Biochemist: The target is ferredoxin: MSHENYQSIIETLHECMSTCNHCYDACLKEDNVKMMAQCIRLDRECADICAYLEQALGRGTPFVPELAQVCADICEACGTECKKHDHDHCQKCAEVCFKCAEECKKLAS

The starting nanobody, numbered sequentially along its chain, is: QVQLQESGGGLVQPGGSLRLSCAASGTISSSYGMGWYRQAPGKERELVASILLERFTDYAESVEGRFTISRDNVKNTLYLQMNSLKPEDTAMYYCRDFYGDSWGQGTQVTVSS

Computed backbone of the complex, before any changes:
Amino acid sequence: MSHENYQSIIETLHECMSTCNHCYDACLKEDNVKMMAQCIRLDRECADICAYLEQALGRGTPFVPELAQVCADICEACGTECKKHDHDHCQKCAEVCFKCAEECKKLAS
Amino acid sequence: QVQLQESGGGLVQPGGSLRLSCAASGTISSSYGMGWYRQAPGKERELVASILLERFTDYAESVEGRFTISRDNVKNTLYLQMNSLKPEDTAMYYCRDFYGDSWGQGTQVTVSS
Repeated sequence: MSHENYQSIIETLHECMSTCNHCYDACLKEDNVKMMAQCIRLDRECADICAYLEQALGRGTPFVPELAQVCADICEACGTECKKHDHDHCQKCAEVCFKCAEECKKLAS
Repeated sequence: QVQLQESGGGLVQPGGSLRLSCAASGTISSSYGMGWYRQAPGKERELVASILLERFTDYAESVEGRFTISRDNVKNTLYLQMNSLKPEDTAMYYCRDFYGDSWGQGTQVTVSS
């Protein structure tokens, strides 16, 4: 895959990481934090894998299909969990996570 | 847009079983999450079960151990197997595709002696 093909996915990964970190913090501020526990956990997982994949792509990793598939799976899980909650930060996070998952699936193929 | 159609509801005695089906039109990736919600009269719609990647399942506490969510990606169909039904399970049941934010029309389940 050429260098130009990674620029778009790197931007998506960065947006996803940032959005998941914001959602993580916002969930901790909700009145019923226990209700948000799974969303919080998955926000962290998703932010971490997106950050790692962005860095790995920049370093020319030979494990692109494998890493992208893991990232897609985690982003899908995070998006699905966040979609269950009506808070604005959860709905925005779900949107970004689903977009990121789709881009990662293309990269994993 | 994915279109969803539920079926399999009906009247059943306490302790009985039903299997709900949700047929999806269009292509649904096996990675995308789907779920079943229910709405009893006078109550808010609540999540009953969700499934992702054919293996990450989550259940409301009130149905855990009695209901099983599954999907068949060849038929593009989501299932909810409901065992040991109770009167409090009476509700309109809806299937949802989380990615596309699509809902079915619902199927009525009534548990009564």

Structural biologist: All the structures and binding effects we discuss are computed predictions, and none is a measurement.

Biochemist: The first mutant is S31M + D101N. In the binder, S31 of CDR1 grazes target E76 and K105, while D101 of CDR3 forms a salt bridge with target K83. What happens?

Structural biologist: It ranks lower than the start, and its position on the target becomes uncertain. Asparagine lacks the charge for that salt bridge, a plausible cost, though the bulkier methionine could also contribute.

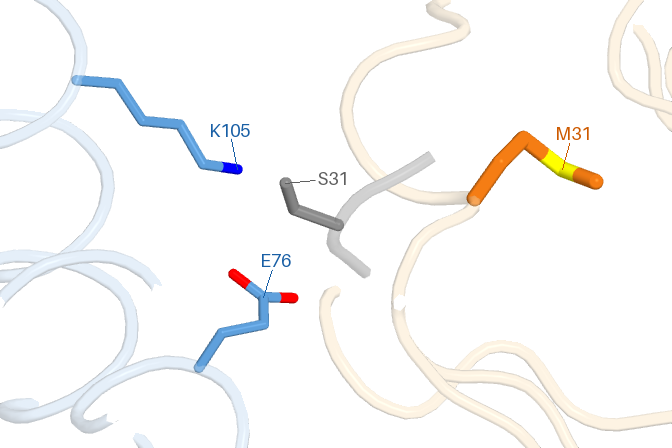
S31M near target E76 and K105, overlaid on the earlier pose, with the old side chain gray, the new one orange and target residues blue. Here and below, any dashes link polar atoms that lie close in one sampled model; the discussion ignores those that don't recur across predictions.

Biochemist: What about D58V + F98W? Binder D58, in CDR2, pairs with target K84 but sits near the like charge of E81. Binder F98, in CDR3, rests against target T80, K83 and K84.

Structural biologist: The predicted effect is negative, with no reliable placement. Losing the salt bridge may outweigh any relief from repulsion, or tryptophan may be too large.

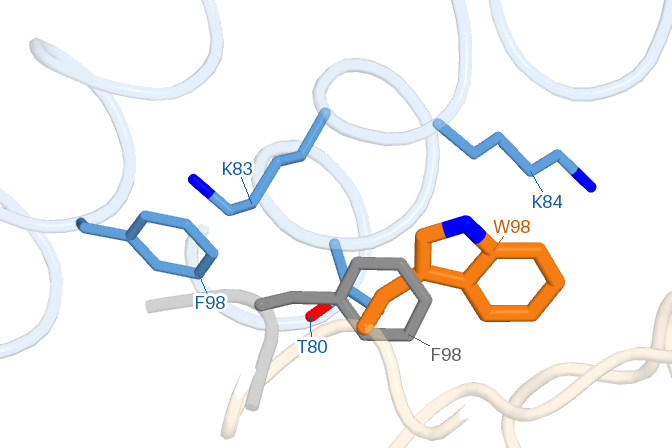
Binder F98W with target T80, K83, K84 and F98.

Biochemist: Next is L52F + Y99F. The CDR2 leucine lies against target E76 and A77; the CDR3 tyrosine contacts target F98 and hydrogen-bonds to E102.

Structural biologist: This one is inferior by the score, and its pose is unresolved. Phenylalanine might crowd the helix at binder position 52, and at 99 it lacks the hydroxyl for the hydrogen bond.

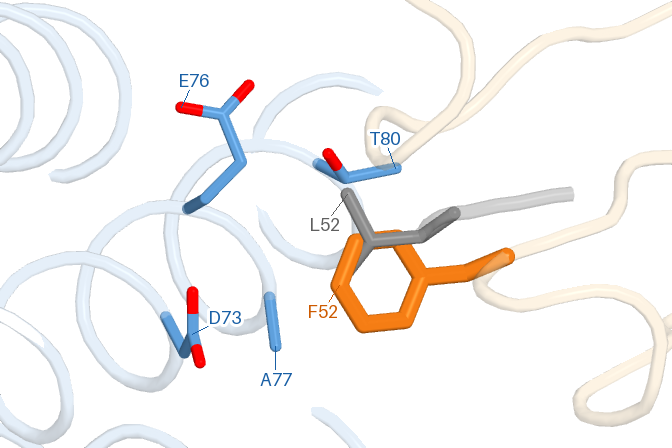
L52F with target D73, E76, A77 and T80.

Biochemist: And Y32H + F98Y? Binder Y32, in CDR1, touches target E76, with a backbone hydrogen bond there and another hydrogen bond to E102. Binder F98 covers target T80, K83 and K84.

Structural biologist: It ranks higher and becomes the working design. Y98 keeps the same partners, while H32 only brushes target E76, E102 and K105, and binder Y99 loses its hydrogen bond to E102. These contacts don't explain the gain, and neither mutation can be credited alone.

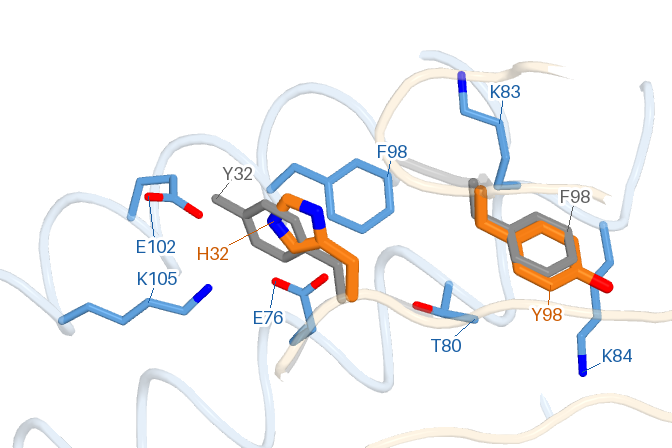
Binder F98Y and Y32H with target E76, T80, K83, K84, F98, E102 and K105.

Biochemist: From there, Y98W + Y99V changes neighboring CDR3 tyrosines, the first lying on target T80, K83 and K84, the second on target F98 and E102.

Structural biologist: The pair is predicted to destabilize the complex greatly, leaving no trustworthy pose. Tryptophan may fit poorly, and valine may be too short to replace a tyrosine's contacts.

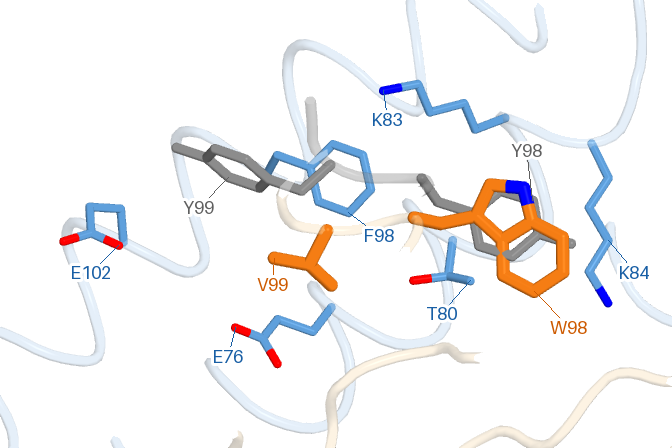
Y98W and Y99V with target E76, T80, K83, K84, F98 and E102.

Biochemist: How about S29T + S50V? S29, in CDR1, just reaches target K105, and S50, in CDR2, hydrogen-bonds to target K84.

Structural biologist: That ranks far lower, without a settled binding mode. Threonine keeps a hydroxyl whereas valine has none, so I suspect the lost bond to K84, though the effects aren't separated.

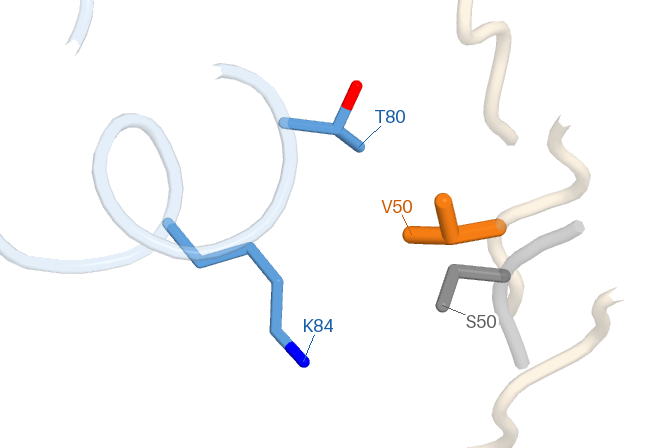
S50V with target T80 and K84.

Biochemist: S50E alone puts a negative charge where the serine bonds to target K84. How does it fare?

Structural biologist: It is predicted to diminish binding sharply, and the arrangement is unclear. Glutamate could pair with lysine in principle, but it may be too long here, and target E81 and binder D58 already put negative charge nearby.

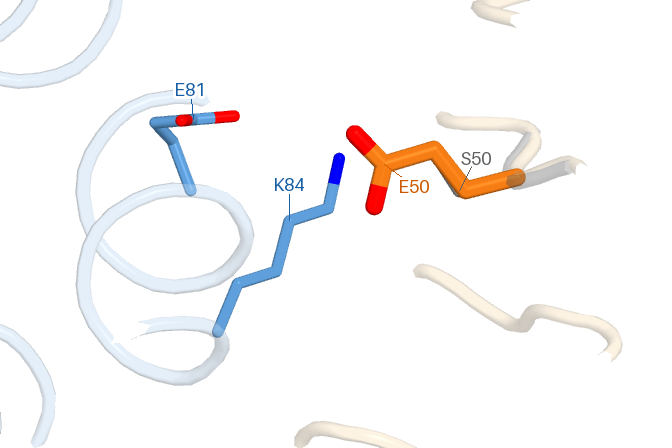
S50E overlaid on the earlier pose, with target E81 and K84.

Biochemist: Then G33N, at a CDR1 glycine in faint contact with target E76 and T80?

Structural biologist: The predicted effect is strongly negative, and the binder finds no definite position. There may be no room for a side chain, or the loop may need backbone angles that glycine adopts most easily.

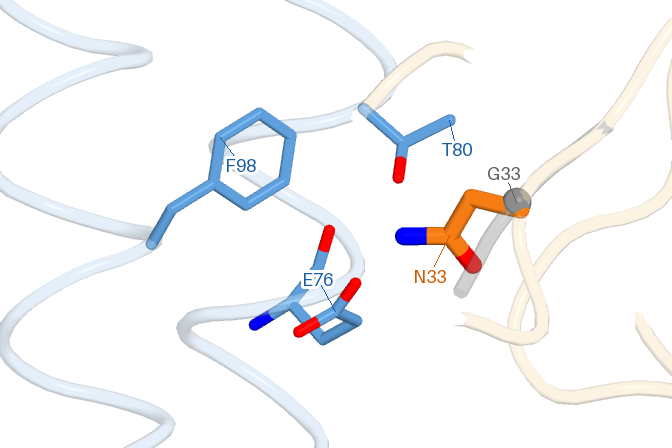
G33N overlaid on the earlier pose, with target E76, T80 and F98.

Biochemist: H32N replaces the histidine that skims target E76, E102 and K105. Does that matter?

Structural biologist: It ranks lower, with an uncertain pose. Such light contacts explain little, but a ring, whether histidine or the original tyrosine, may support the loop better than asparagine.

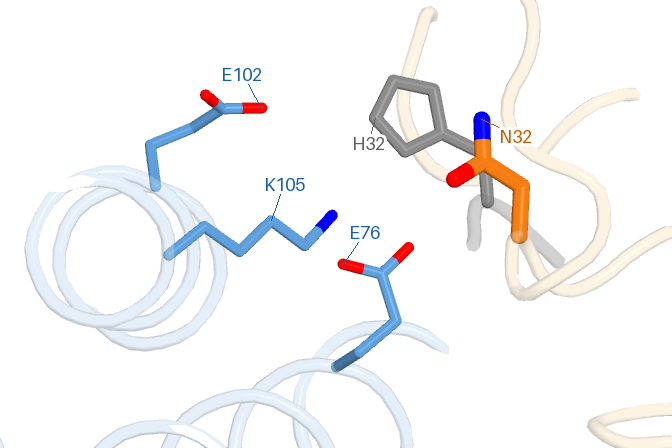
H32N with target E76, E102 and K105.

Biochemist: Now G33P + Y98Q, changing the glycine beside target E76 and T80 and the tyrosine over T80, K83 and K84.

Structural biologist: It is far inferior by the score and cannot be placed reliably. Proline restricts the backbone, and glutamine gives up the broad aromatic face. Either could be responsible.

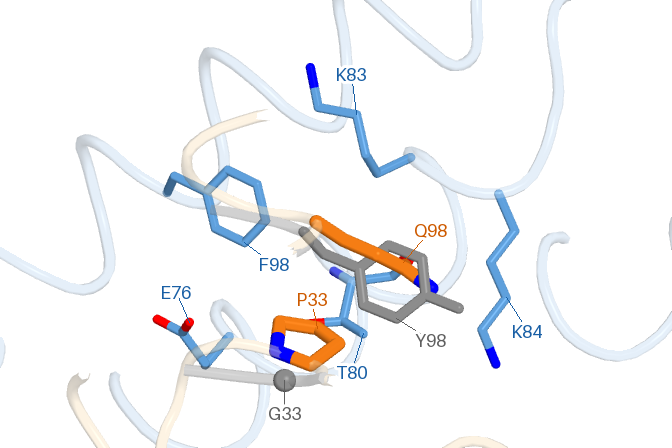
Y98Q and G33P overlaid on the earlier pose, with target E76, T80, K83, K84 and F98.

Biochemist: What does L53K do? That CDR2 leucine leans on target D73.

Structural biologist: It ranks about level, so the working design keeps leucine. The lysine does form a salt bridge with D73, but the cost of stripping water from both charges may cancel the attraction.

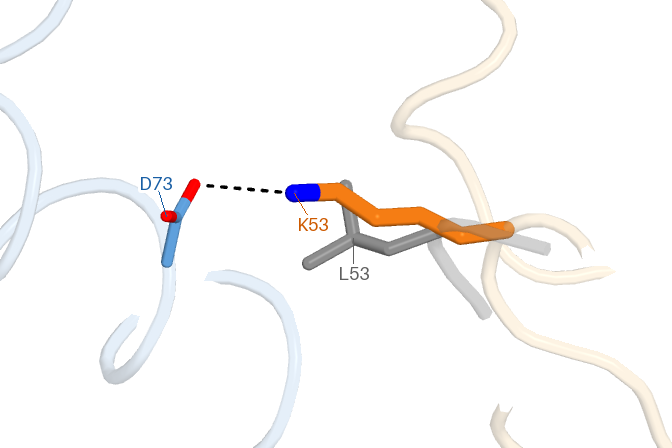
L53K with target D73.

Biochemist: G33R + L53V enlarges the glycine near target E76 and T80 and shortens the leucine on D73. The result?

Structural biologist: It is predicted to destabilize the complex severely, and no dependable pose emerges. Arginine at 33 fits the suspicion that only glycine suits that spot, though valine's share is unknown.

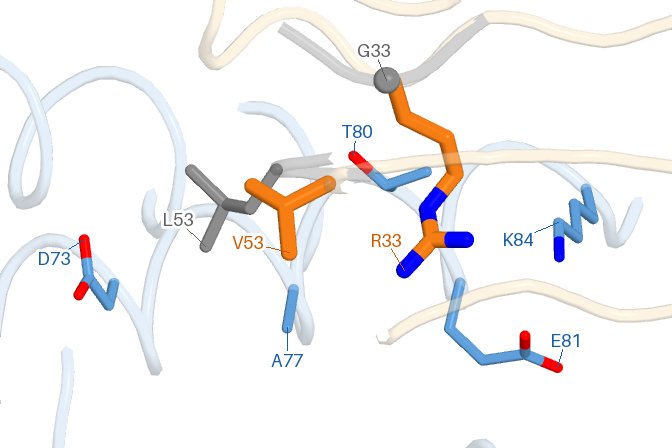
L53V and G33R overlaid on the earlier pose, with target D73, A77, T80, E81 and K84.

Biochemist: And L52V, at the leucine lying against target E76 and A77?

Structural biologist: It is predicted to boost binding greatly and becomes the working design. Valine keeps both contacts and adds target T80. Binder L53 now reaches target E76, and binder Y99 regains its hydrogen bond to E102. The shorter side chain probably lets the binder settle closer to the helix, consistent with the lower rank of the mutant carrying phenylalanine here.

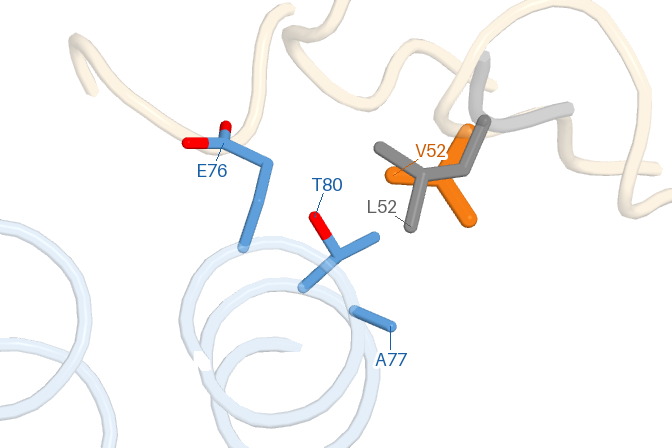
L52V with target E76, A77 and T80.

Biochemist: With valine in place, Y98R swaps out the ring resting on target T80, K83 and K84.

Structural biologist: That ranks much lower, with its placement in doubt. Arginine brings positive charge toward two lysines and removes a flat surface for their hydrocarbon stems, and both changes probably hurt.

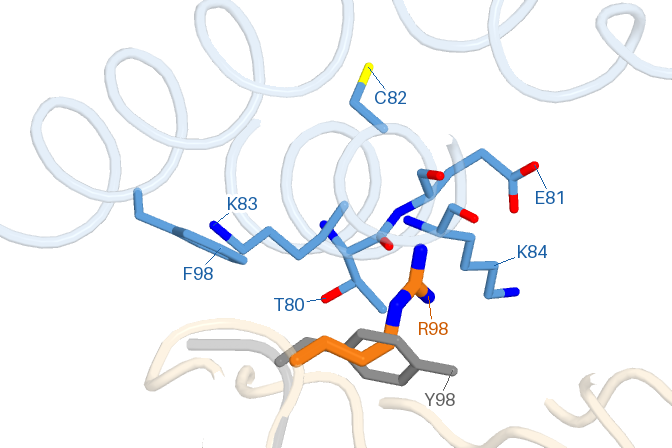
Y98R overlaid on the earlier pose, with target T80, E81, C82, K83, K84 and F98.

Biochemist: What about S29D + Y99R? The serine lightly contacts target K105; the tyrosine touches target F98 and hydrogen-bonds to E102.

Structural biologist: It is superior by the score, and both mutations join the working design. D29 forms a salt bridge with target K105. R99 bridges to target E76 and E102 and keeps the contact with F98, although it approaches the like charge of K105. Binder H32 also gains a hydrogen bond to K105. Matching charges likely helps, but I can't divide the credit.

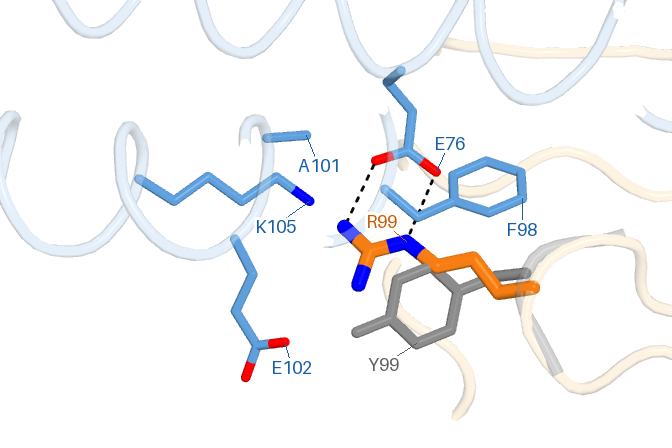
Y99R with target E76, F98, A101, E102 and K105.

Biochemist: D29E + Y98E lengthens the acid paired with target K105 and puts another in place of the ring on T80, K83 and K84. How does it compare?

Structural biologist: The predicted effect is heavily negative, with no convincing pose. Although glutamate complements lysine, losing the ring may matter more, as the glutamine and arginine mutants at 98 also suggest. The longer acid at 29 could contribute too.

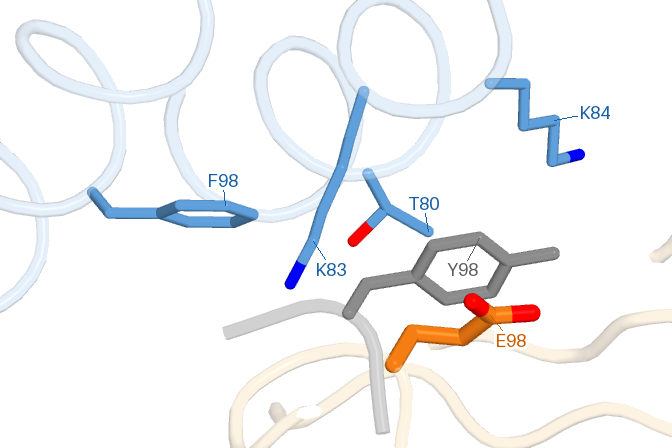
Y98E with target T80, K83, K84 and F98.

Biochemist: Consider R96Q + R99V in CDR3. R96 grazes target K83 and K84, while R99 pairs with target E76 and E102 and touches F98.

Structural biologist: It ranks lower. Q96 has no lasting target contact, and V99 retains only target F98. Binder H32 and L53 both lose target E76, and H32 also loses its bond to K105. The missing salt bridges are the likeliest cause, though R96Q may play a part.

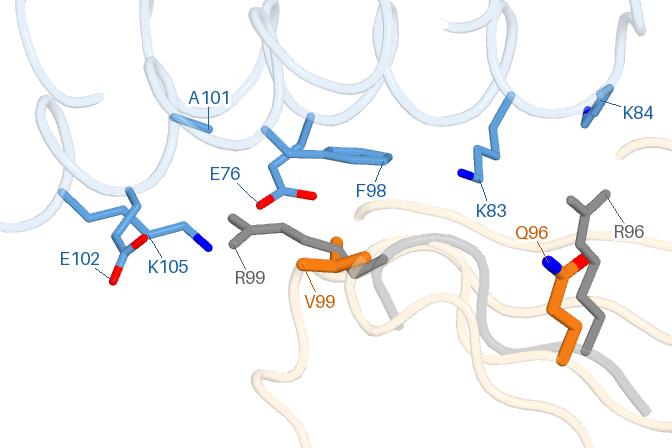
R99V and R96Q with target E76, K83, K84, F98, A101, E102 and K105.

Biochemist: S50K puts a positive charge at the serine that hydrogen-bonds to target K84. What follows?

Structural biologist: It is predicted to diminish binding substantially. K50 gains a salt bridge with target E81 and lies against K84, but the serine's hydrogen bond goes, as does the bridge from binder D101 to target K83. The long side chain may shift the surrounding interface.

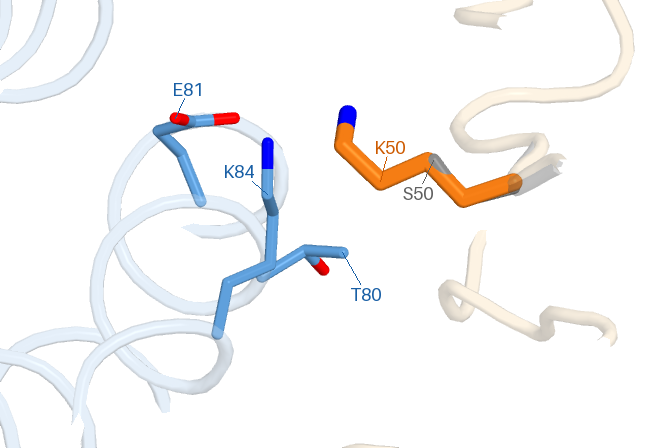
S50K with target T80, E81 and K84.

Biochemist: And S50Y, which keeps a hydroxyl at that same partner of target K84, but on a ring?

Structural biologist: It ranks far lower. Tyrosine contacts target T80 and K84 without the hydrogen bond, and binder D58 no longer sits close to target E81, relief that evidently doesn't compensate. Together with valine, glutamate and lysine, this suggests the position needs both small size and a well-placed hydroxyl.

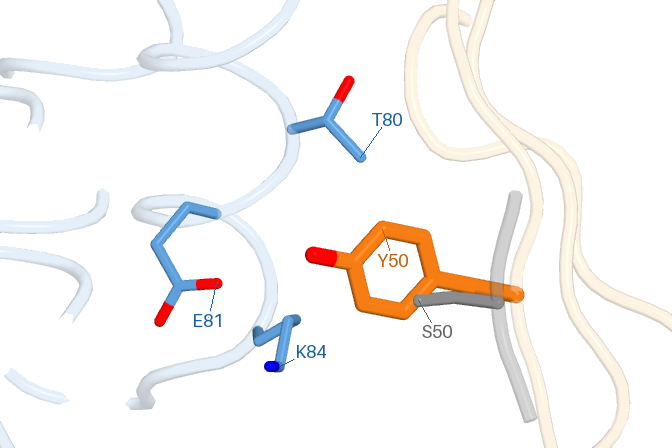
S50Y with target T80, E81 and K84.

Biochemist: Which design is best overall?

Structural biologist: The one carrying S29D + Y32H + L52V + F98Y + Y99R. It ranks far higher than the start, and its interface is predicted with confidence.

Its sequence is: QVQLQESGGGLVQPGGSLRLSCAASGTIDSSHGMGWYRQAPGKERELVASIVLERFTDYAESVEGRFTISRDNVKNTLYLQMNSLKPEDTAMYYCRDYRGDSWGQGTQVTVSS

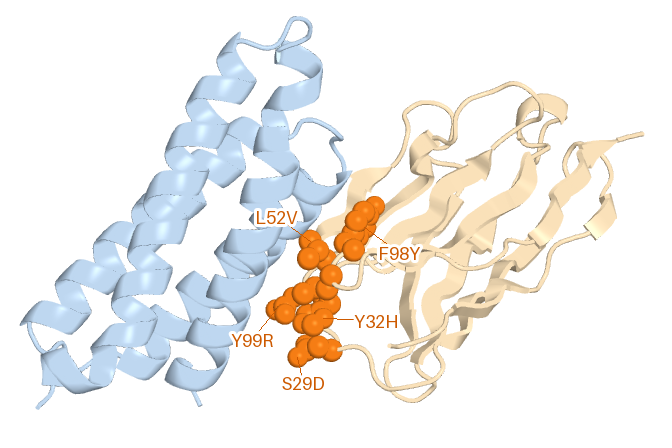
The whole final complex, with the target pale blue, the binder pale orange and side chains that differ from the start as orange spheres.

Biochemist: So what does this target want from a binder?

Structural biologist: The predictions favor a close fit against its charged helices. On the binder, that means a compact valine at 52 against target E76, A77 and T80, glycine at 33, and serine at 50 bonding to target K84. Position 98 suits phenylalanine or tyrosine, lying across target T80, K83 and K84.

Around these, the favored design matches charges: binder R99 with target E76 and E102, D29 with target K105, D58 with target K84, and D101 with target K83. Binder S31 and H32 add hydrogen bonds to target K105, and framework L47 rests on target K84. Support for several of these choices comes only from paired mutations. Position 53, beside target D73, accepts leucine or lysine.

The predictions argue against side chains at 33, larger residues at 50, and trading the ring at 98 for a flexible polar chain. Extra bulk at 52 or 98 also looks unfavorable. A new salt bridge alone is not enough: here it seems to help only when the surrounding fit is preserved.